The target was a carboxypeptidase-like regulatory domain-containing protein from Streptomyces scopuliridis, possibly a single domain of it. Its binding site spanned several strands and neighbouring loops. All structures and binding outcomes here were computed, and none was measured.

Target sequence: MSPAASPAGRSIVSAVHGYVRTSEGEPVSAAVVTPVTSDGRQLDRVESLAGGSYLLSAPATGSYLLAASTEGRDARPQAVVIGEAPLVHDLVLEQMRSDPVKRG

Starting minibinder, 86 residues: SRIERVLELIKEVDYEEFKERVKEFAKRYKLENMSARELRALLLAIFKKVAKKKGLGKEELERFARVLERMSEKEKRAVIKFVIEN

Structure prediction before any mutation:
Amino acid sequence: MSPAASPAGRSIVSAVHGYVRTSEGEPVSAAVVTPVTSDGRQLDRVESLAGGSYLLSAPATGSYLLAASTEGRDARPQAVVIGEAPLVHDLVLEQMRSDPVKRG
Amino acid sequence: SRIERVLELIKEVDYEEFKERVKEFAKRYKLENMSARELRALLLAIFKKVAKKKGLGKEELERFARVLERMSEKEKRAVIKFVIEN
């Protein structure tokens, strides 16, 4: 009747925290941040919270691409390496080129 | 106080689980070497895991994040110390 051994890896806090801002420095709430594994699998997305902050949980350490967007703005996917301690990484969203003055 | 609000929020989700996860992290990492932003990230990450396990969601995380946003580094460290010791 020994207690079951704890599974390995449960003490890992693999997460990314930071702020989502416009290129002008304004915080963006409700921006969608999507982590993608190095082999291309999308993980559960999150939305930025109060003040533009976001928190992503990763299932394991490793390399990820972070995609981020909101209405009318996005960021190029950015590579991060997520370790066992939380990573601080801010995201900057830029205006998409679909505004109403898009005449050639 | 902001410390009291954070502790109340932790109790609402699962104080003992939160405490255990903070203690596990502290066994592996020296918390005194973390920046204020890293401490915020740690507290948010642990709270999110605990809240999710209890079936609580974004509203609880957002309230916790709002209180943490106003807290100084000293206040965050006081919360962590209190949780480890109690």

On the target, Val13, Leu49, Leu55 and Pro86 offered nonpolar surface, His17 and Tyr19 offered rings, and Glu47, Glu84 and Asp90 supplied negative charge. Each step modified the incumbent, the best design so far. Replaced residues always belonged to the binder, and their contact partners to the target.

Step 1 changed alanine 41 to asparagine and glutamate 62 to glutamine. Ala41 had packed against His17 and Pro86, while Glu62 grazed Ala50. The variant lost predicted affinity. It had no reliable pose, perhaps because a polar amide crowded the snug space around Ala41.

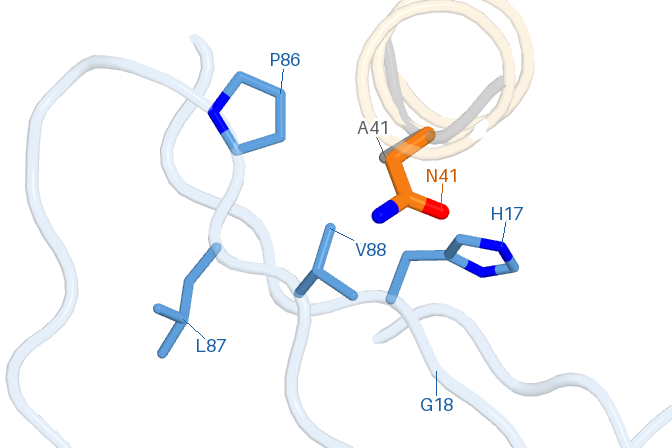
Alanine 41 (gray) to asparagine (orange), overlaid on the earlier pose, with target His17 and Pro86 in blue. Throughout, dashed lines are the polar contacts of just the one model drawn; the discussion ignores those that don't recur across predictions.

Step 2 changed arginine 21 to glutamine and glutamate 62 to tryptophan. Arg21 had no steady partner, and Glu62 only brushed Ala50. This variant was expected to lose affinity. Its placement was uncertain, which such sparse original contacts did not explain.

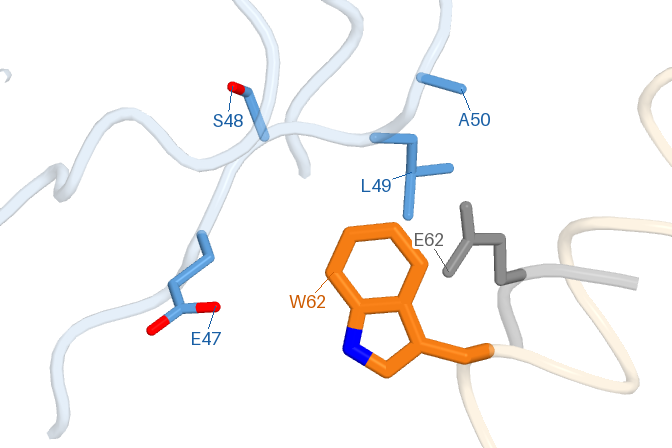
Glutamate 62 to tryptophan, near target Leu49 and Ala50.

Step 3 changed phenylalanine 25 to valine and alanine 65 to glycine. Phe25 had covered Val13, Ala85 and Pro86, and Ala65 lay just within reach of Leu49. Modelled binding underperformed the incumbent, and no dependable pose emerged. Valine probably covered less of the patch, and glycine may have loosened helix 4.

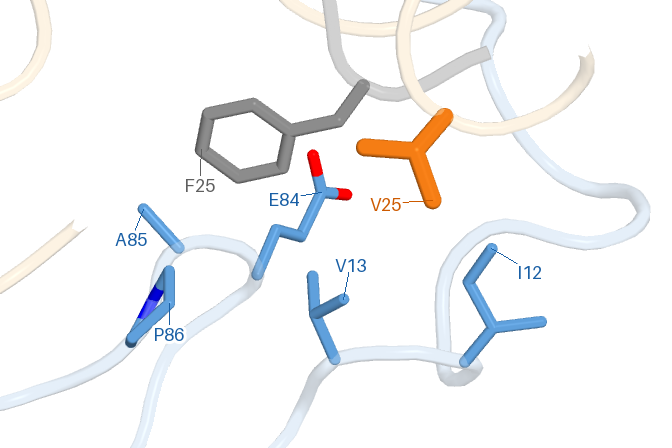
Phenylalanine 25 to valine, with target Val13, Ala85 and Pro86.

Step 4 changed alanine 41 to isoleucine, against His17 and Pro86, and lysine 58 to asparagine, where lysine had formed a salt bridge with Glu47. Built from the incumbent, the variant was the weaker predicted binder and could not be placed confidently. Extra bulk at 41 or lost charge at 58 could have been responsible.

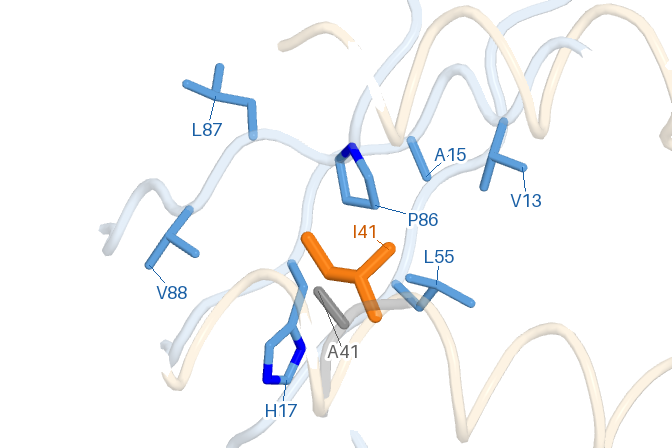
Alanine 41 to isoleucine, overlaid on the earlier pose, with target His17 and Pro86.

Step 5 changed phenylalanine 25 to isoleucine and arginine 66 to tyrosine. The old residues had rested on the Val13 patch and Ala50, respectively. Introducing the pair decreased computed affinity and left the pose unresolved. A branched side chain may again have been a poor substitute for the flat ring.

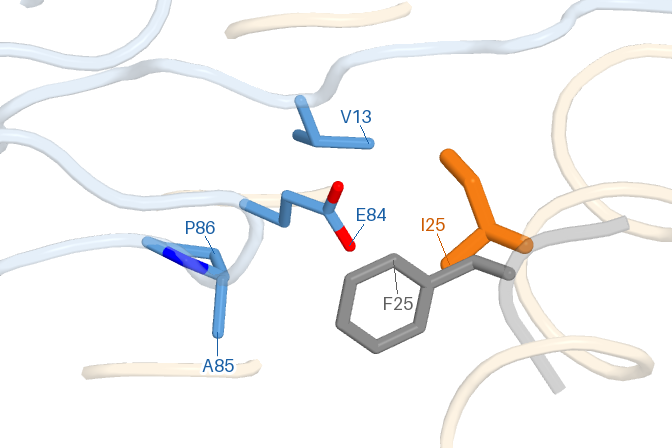
Phenylalanine 25 to isoleucine, with target Val13, Ala85 and Pro86.

Step 6 changed lysine 48 to arginine and leucine 61 to isoleucine. Lys48 had lain against Leu55 and hydrogen-bonded to its backbone, while Leu61 packed on Leu49. The prediction was for a worse binder, with no settled position. Both replacements preserved chemical character, so shape may have mattered.

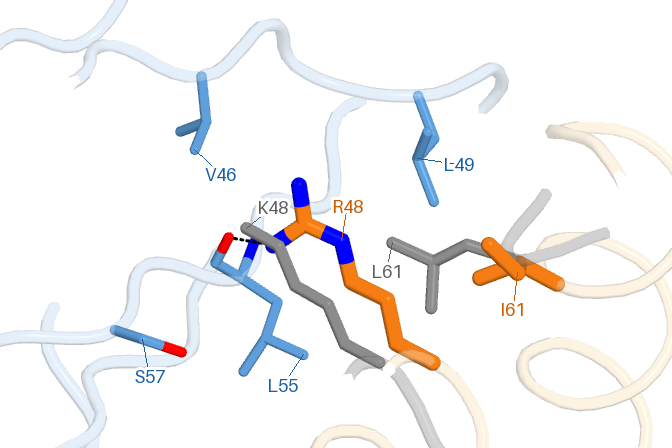
Lysine 48 to arginine and leucine 61 to isoleucine, with target Leu49 and Leu55.

Step 7 changed alanine 41 to serine and lysine 58 to arginine, revisiting the contacts with His17 and Pro86 and the bridge to Glu47. The variant lost predicted affinity and lacked a trustworthy pose. Since arginine kept the charge, suspicion fell on burying serine's hydroxyl.

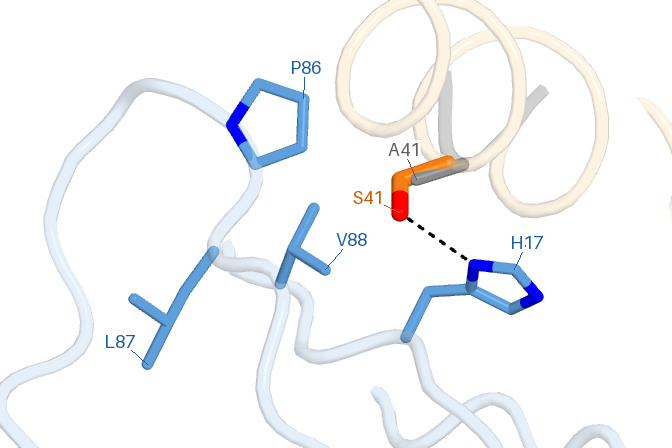
Alanine 41 to serine, with target His17 and Pro86.

Step 8 changed tyrosine 29 to tryptophan and alanine 45 to arginine. Tyr29 had hydrogen-bonded to Glu84 and packed against it and Ala85, and Ala45 sat on Leu55. Affinity was expected to fall, and no clear arrangement was found. Either enlargement could have crowded the interface, particularly a charged one beside Leu55.

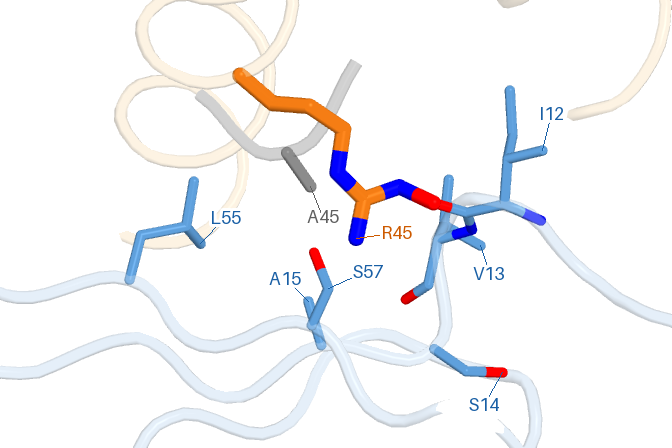
Alanine 45 to arginine, with target Val13, Leu55 and Ser57.

Step 9 changed glutamate 20 to arginine and tyrosine 29 to histidine. Glu20 had no regular contact, whereas Tyr29 engaged Glu84 and Ala85. Modelled binding far outperformed the incumbent, and both replacements were carried forward. His29 still packed on Glu84 but now hydrogen-bonded to the backbone of Ser11, while Arg20 found no steady partner. Binder Glu24 and Arg28 also settled against Arg10 and Ser11. The smaller ring plausibly let this part of the target approach, although its effect was not isolated.

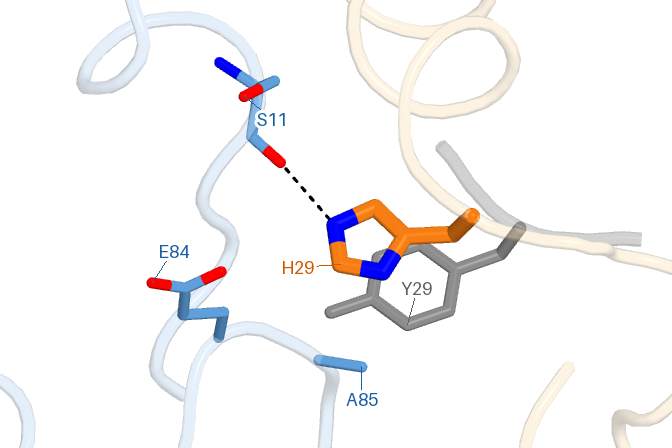
Tyrosine 29 to histidine, with target Ser11, Glu84 and Ala85.

Step 10 changed isoleucine 46 to phenylalanine and glutamate 62 to isoleucine. Ile46 had skimmed Val13, and Glu62 by now packed on Leu49. Derived from the new incumbent, this was the weaker predicted binder. Phe46 packed on Val13 and Ile62 on Leu49, but binder Phe25 lost Pro86, suggesting that added bulk disturbed an existing fit.

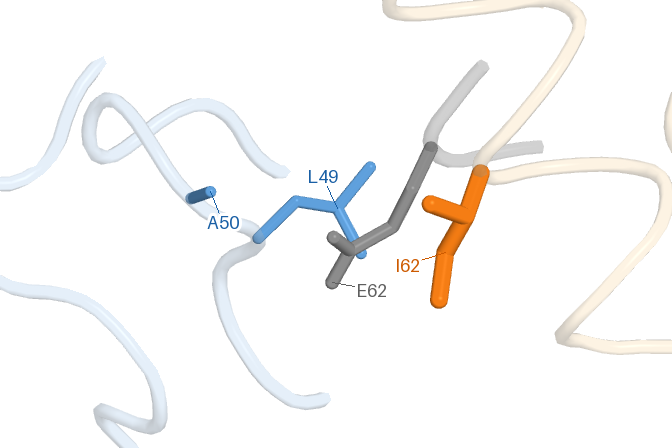
Glutamate 62 to isoleucine, with target Leu49 and Ala50.

Step 11 changed leucine 42 to phenylalanine and isoleucine 46 to alanine. Leu42 had contacted Val13 and Pro86, with Ile46 at the fringe of Val13. Introducing them sharply decreased computed affinity, and the pose became unreliable. Enlarging one neighbour while shrinking the other probably distorted the surface facing Val13.

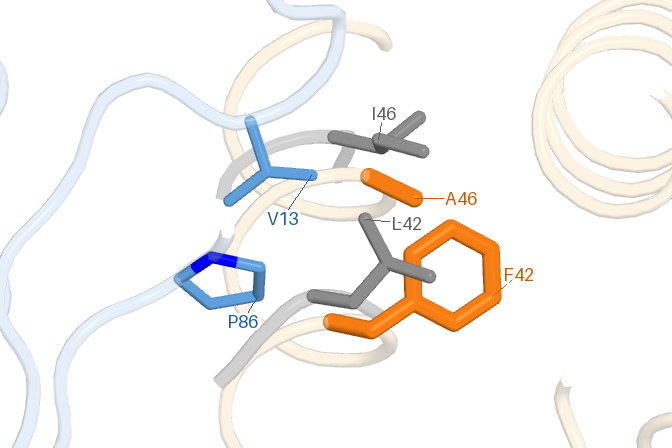
Leucine 42 to phenylalanine and isoleucine 46 to alanine, with target Val13 and Pro86.

Step 12 paired leucine 42 to phenylalanine, again at Val13 and Pro86, with glutamate 69 to valine. Glu69 had packed against Tyr19 and hydrogen-bonded to it. The prediction was for a much worse binder. Phe42 kept only Val13, binder Phe25 also lost Pro86, and Val69 scarcely reached Tyr19. The ring seemed too bulky, and valine could not supply the hydrogen bond.

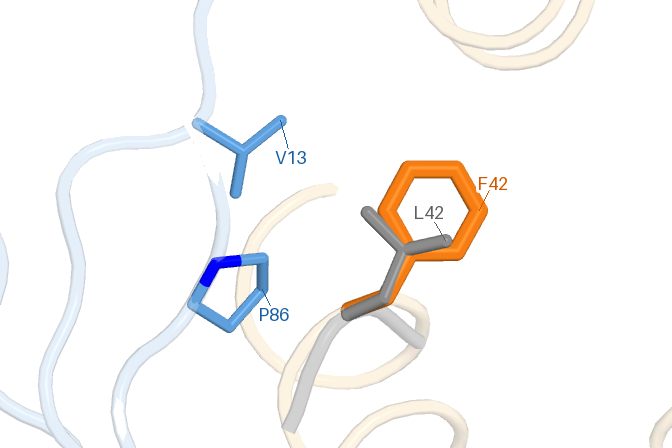
Leucine 42 to phenylalanine, with target Val13 and Pro86.

Step 13 changed arginine 28 to tyrosine and glutamate 62 to lysine. Arg28 had packed on and hydrogen-bonded to Ser11, and Glu62 rested on Leu49. The variant lost much of its predicted affinity and had no convincing pose. A rigid ring may have fitted poorly beside Ser11, though the charge reversal could also have contributed.

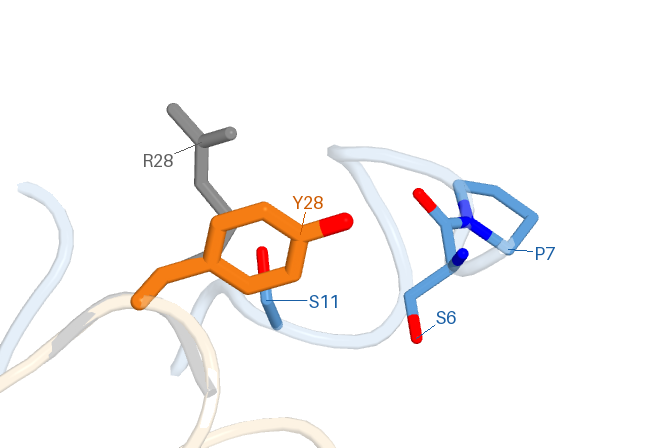
Arginine 28 to tyrosine, overlaid on the earlier pose, with target Ser6, Pro7 and Ser11.

Step 14 changed glutamate 24 to alanine and lysine 58 to arginine. Glu24 had leaned on Arg10, while Lys58 bridged to Glu47 and packed on Leu49. This variant was expected to gain affinity and became the incumbent. Ala24 touched both Arg10 and Ser11. Arg58 kept lysine's contacts and added a hydrogen bond to the Ser48 backbone, as its broader guanidinium group allowed. These gains apparently outweighed binder Arg28 losing its hydrogen bond to Ser11 and binder Lys53 nearing the like-charged Arg10. The result also made serine the likelier culprit in step 7.

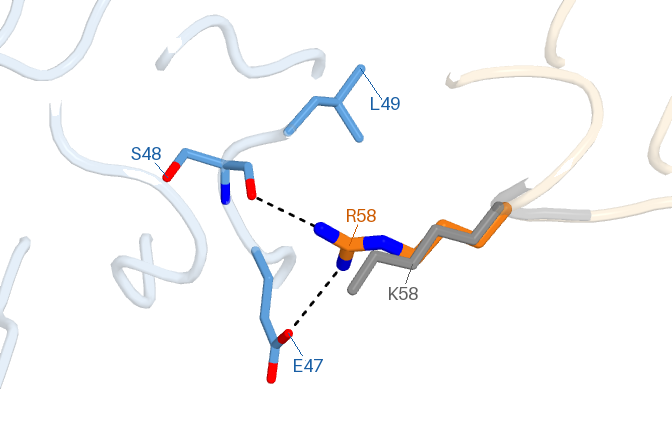
Lysine 58 to arginine, with target Glu47, Ser48 and Leu49.

Step 15 changed phenylalanine 25 to leucine and arginine 58 to lysine. Phe25 had covered Val13, Ala85 and Pro86, and Arg58 engaged Glu47, Ser48 and Leu49. Modelled binding fell far below the incumbent's, with no secure placement. Lysine had served in earlier incumbents, so losing the ring was the likelier cause.

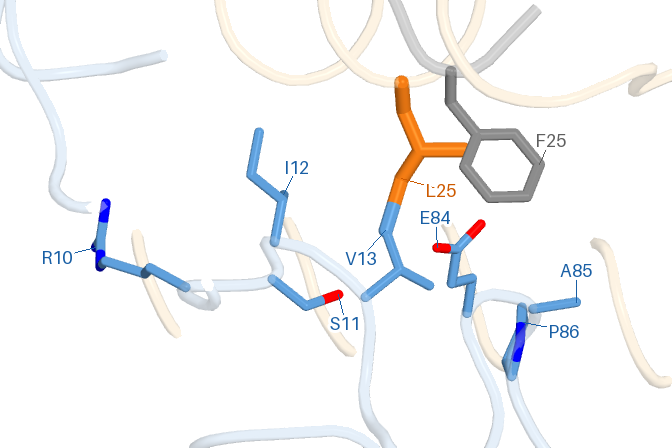
Phenylalanine 25 to leucine, with target Val13, Ala85 and Pro86.

Step 16 changed arginine 40 to isoleucine and phenylalanine 64 to leucine. Arg40 had hydrogen-bonded to His17, and Phe64 had no lasting target contact. Built from the incumbent, the variant was the stronger predicted binder and replaced it. Ile40 only grazed His17 and Leu64 still had no steady partner, but binder Ile46 now packed on Val13 and Leu61 on Leu55. The benefit may have come indirectly, through resettling of the helices.

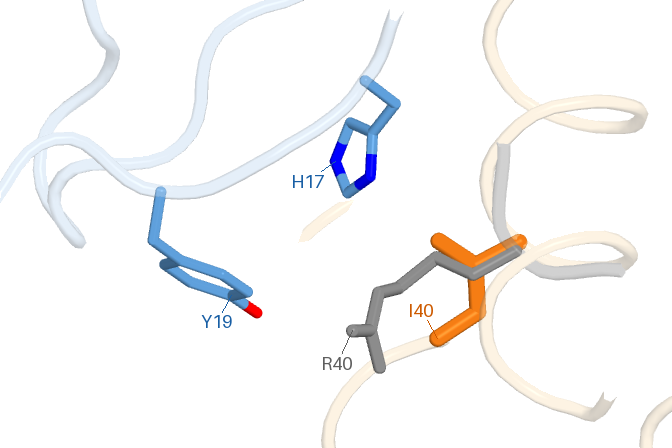
Arginine 40 to isoleucine, with target His17 and Tyr19.

That design was the overall best, carrying Arg20, Ala24, His29, Ile40, Arg58 and Leu64. It had a confidently modelled interface and was predicted to bind far better than the start.

Final sequence: SRIERVLELIKEVDYEEFKRRVKAFAKRHKLENMSARELIALLLAIFKKVAKKKGLGREELERLARVLERMSEKEKRAVIKFVIEN

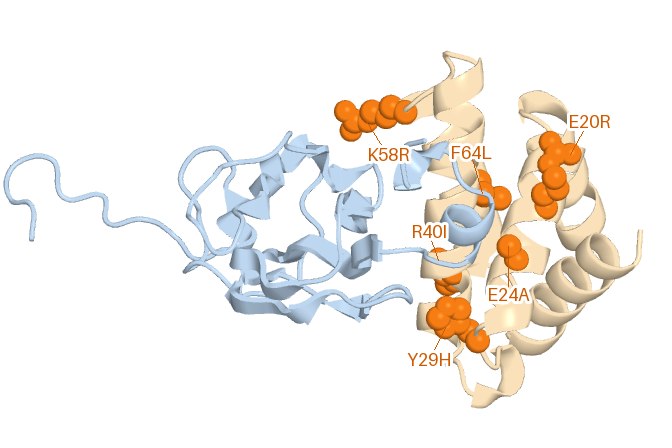
The final complex, with the target pale blue, the binder pale orange and side chains differing from the start as orange spheres.

Although replacements always came in pairs, the predictions favored a closely fitted nonpolar centre. Binder Phe25 and Leu42 covered target Val13 and Pro86, small alanines at 41 and 45 faced His17 and Leu55, and Leu61 spanned Leu49 and Leu55. Around this centre they favored compact Ala24 and His29 beside target Ser11, positive Arg28, Arg37 and Arg58 opposite Glu84, Asp90 and Glu47, and hydrogen bonds from Lys48 to the Leu55 backbone and from Glu69 to Tyr19. They argued against aliphatic substitutes at 25, larger or polar residues at 41 and rings at 42 or 46, and every variant that replaced Glu62 also fared worse.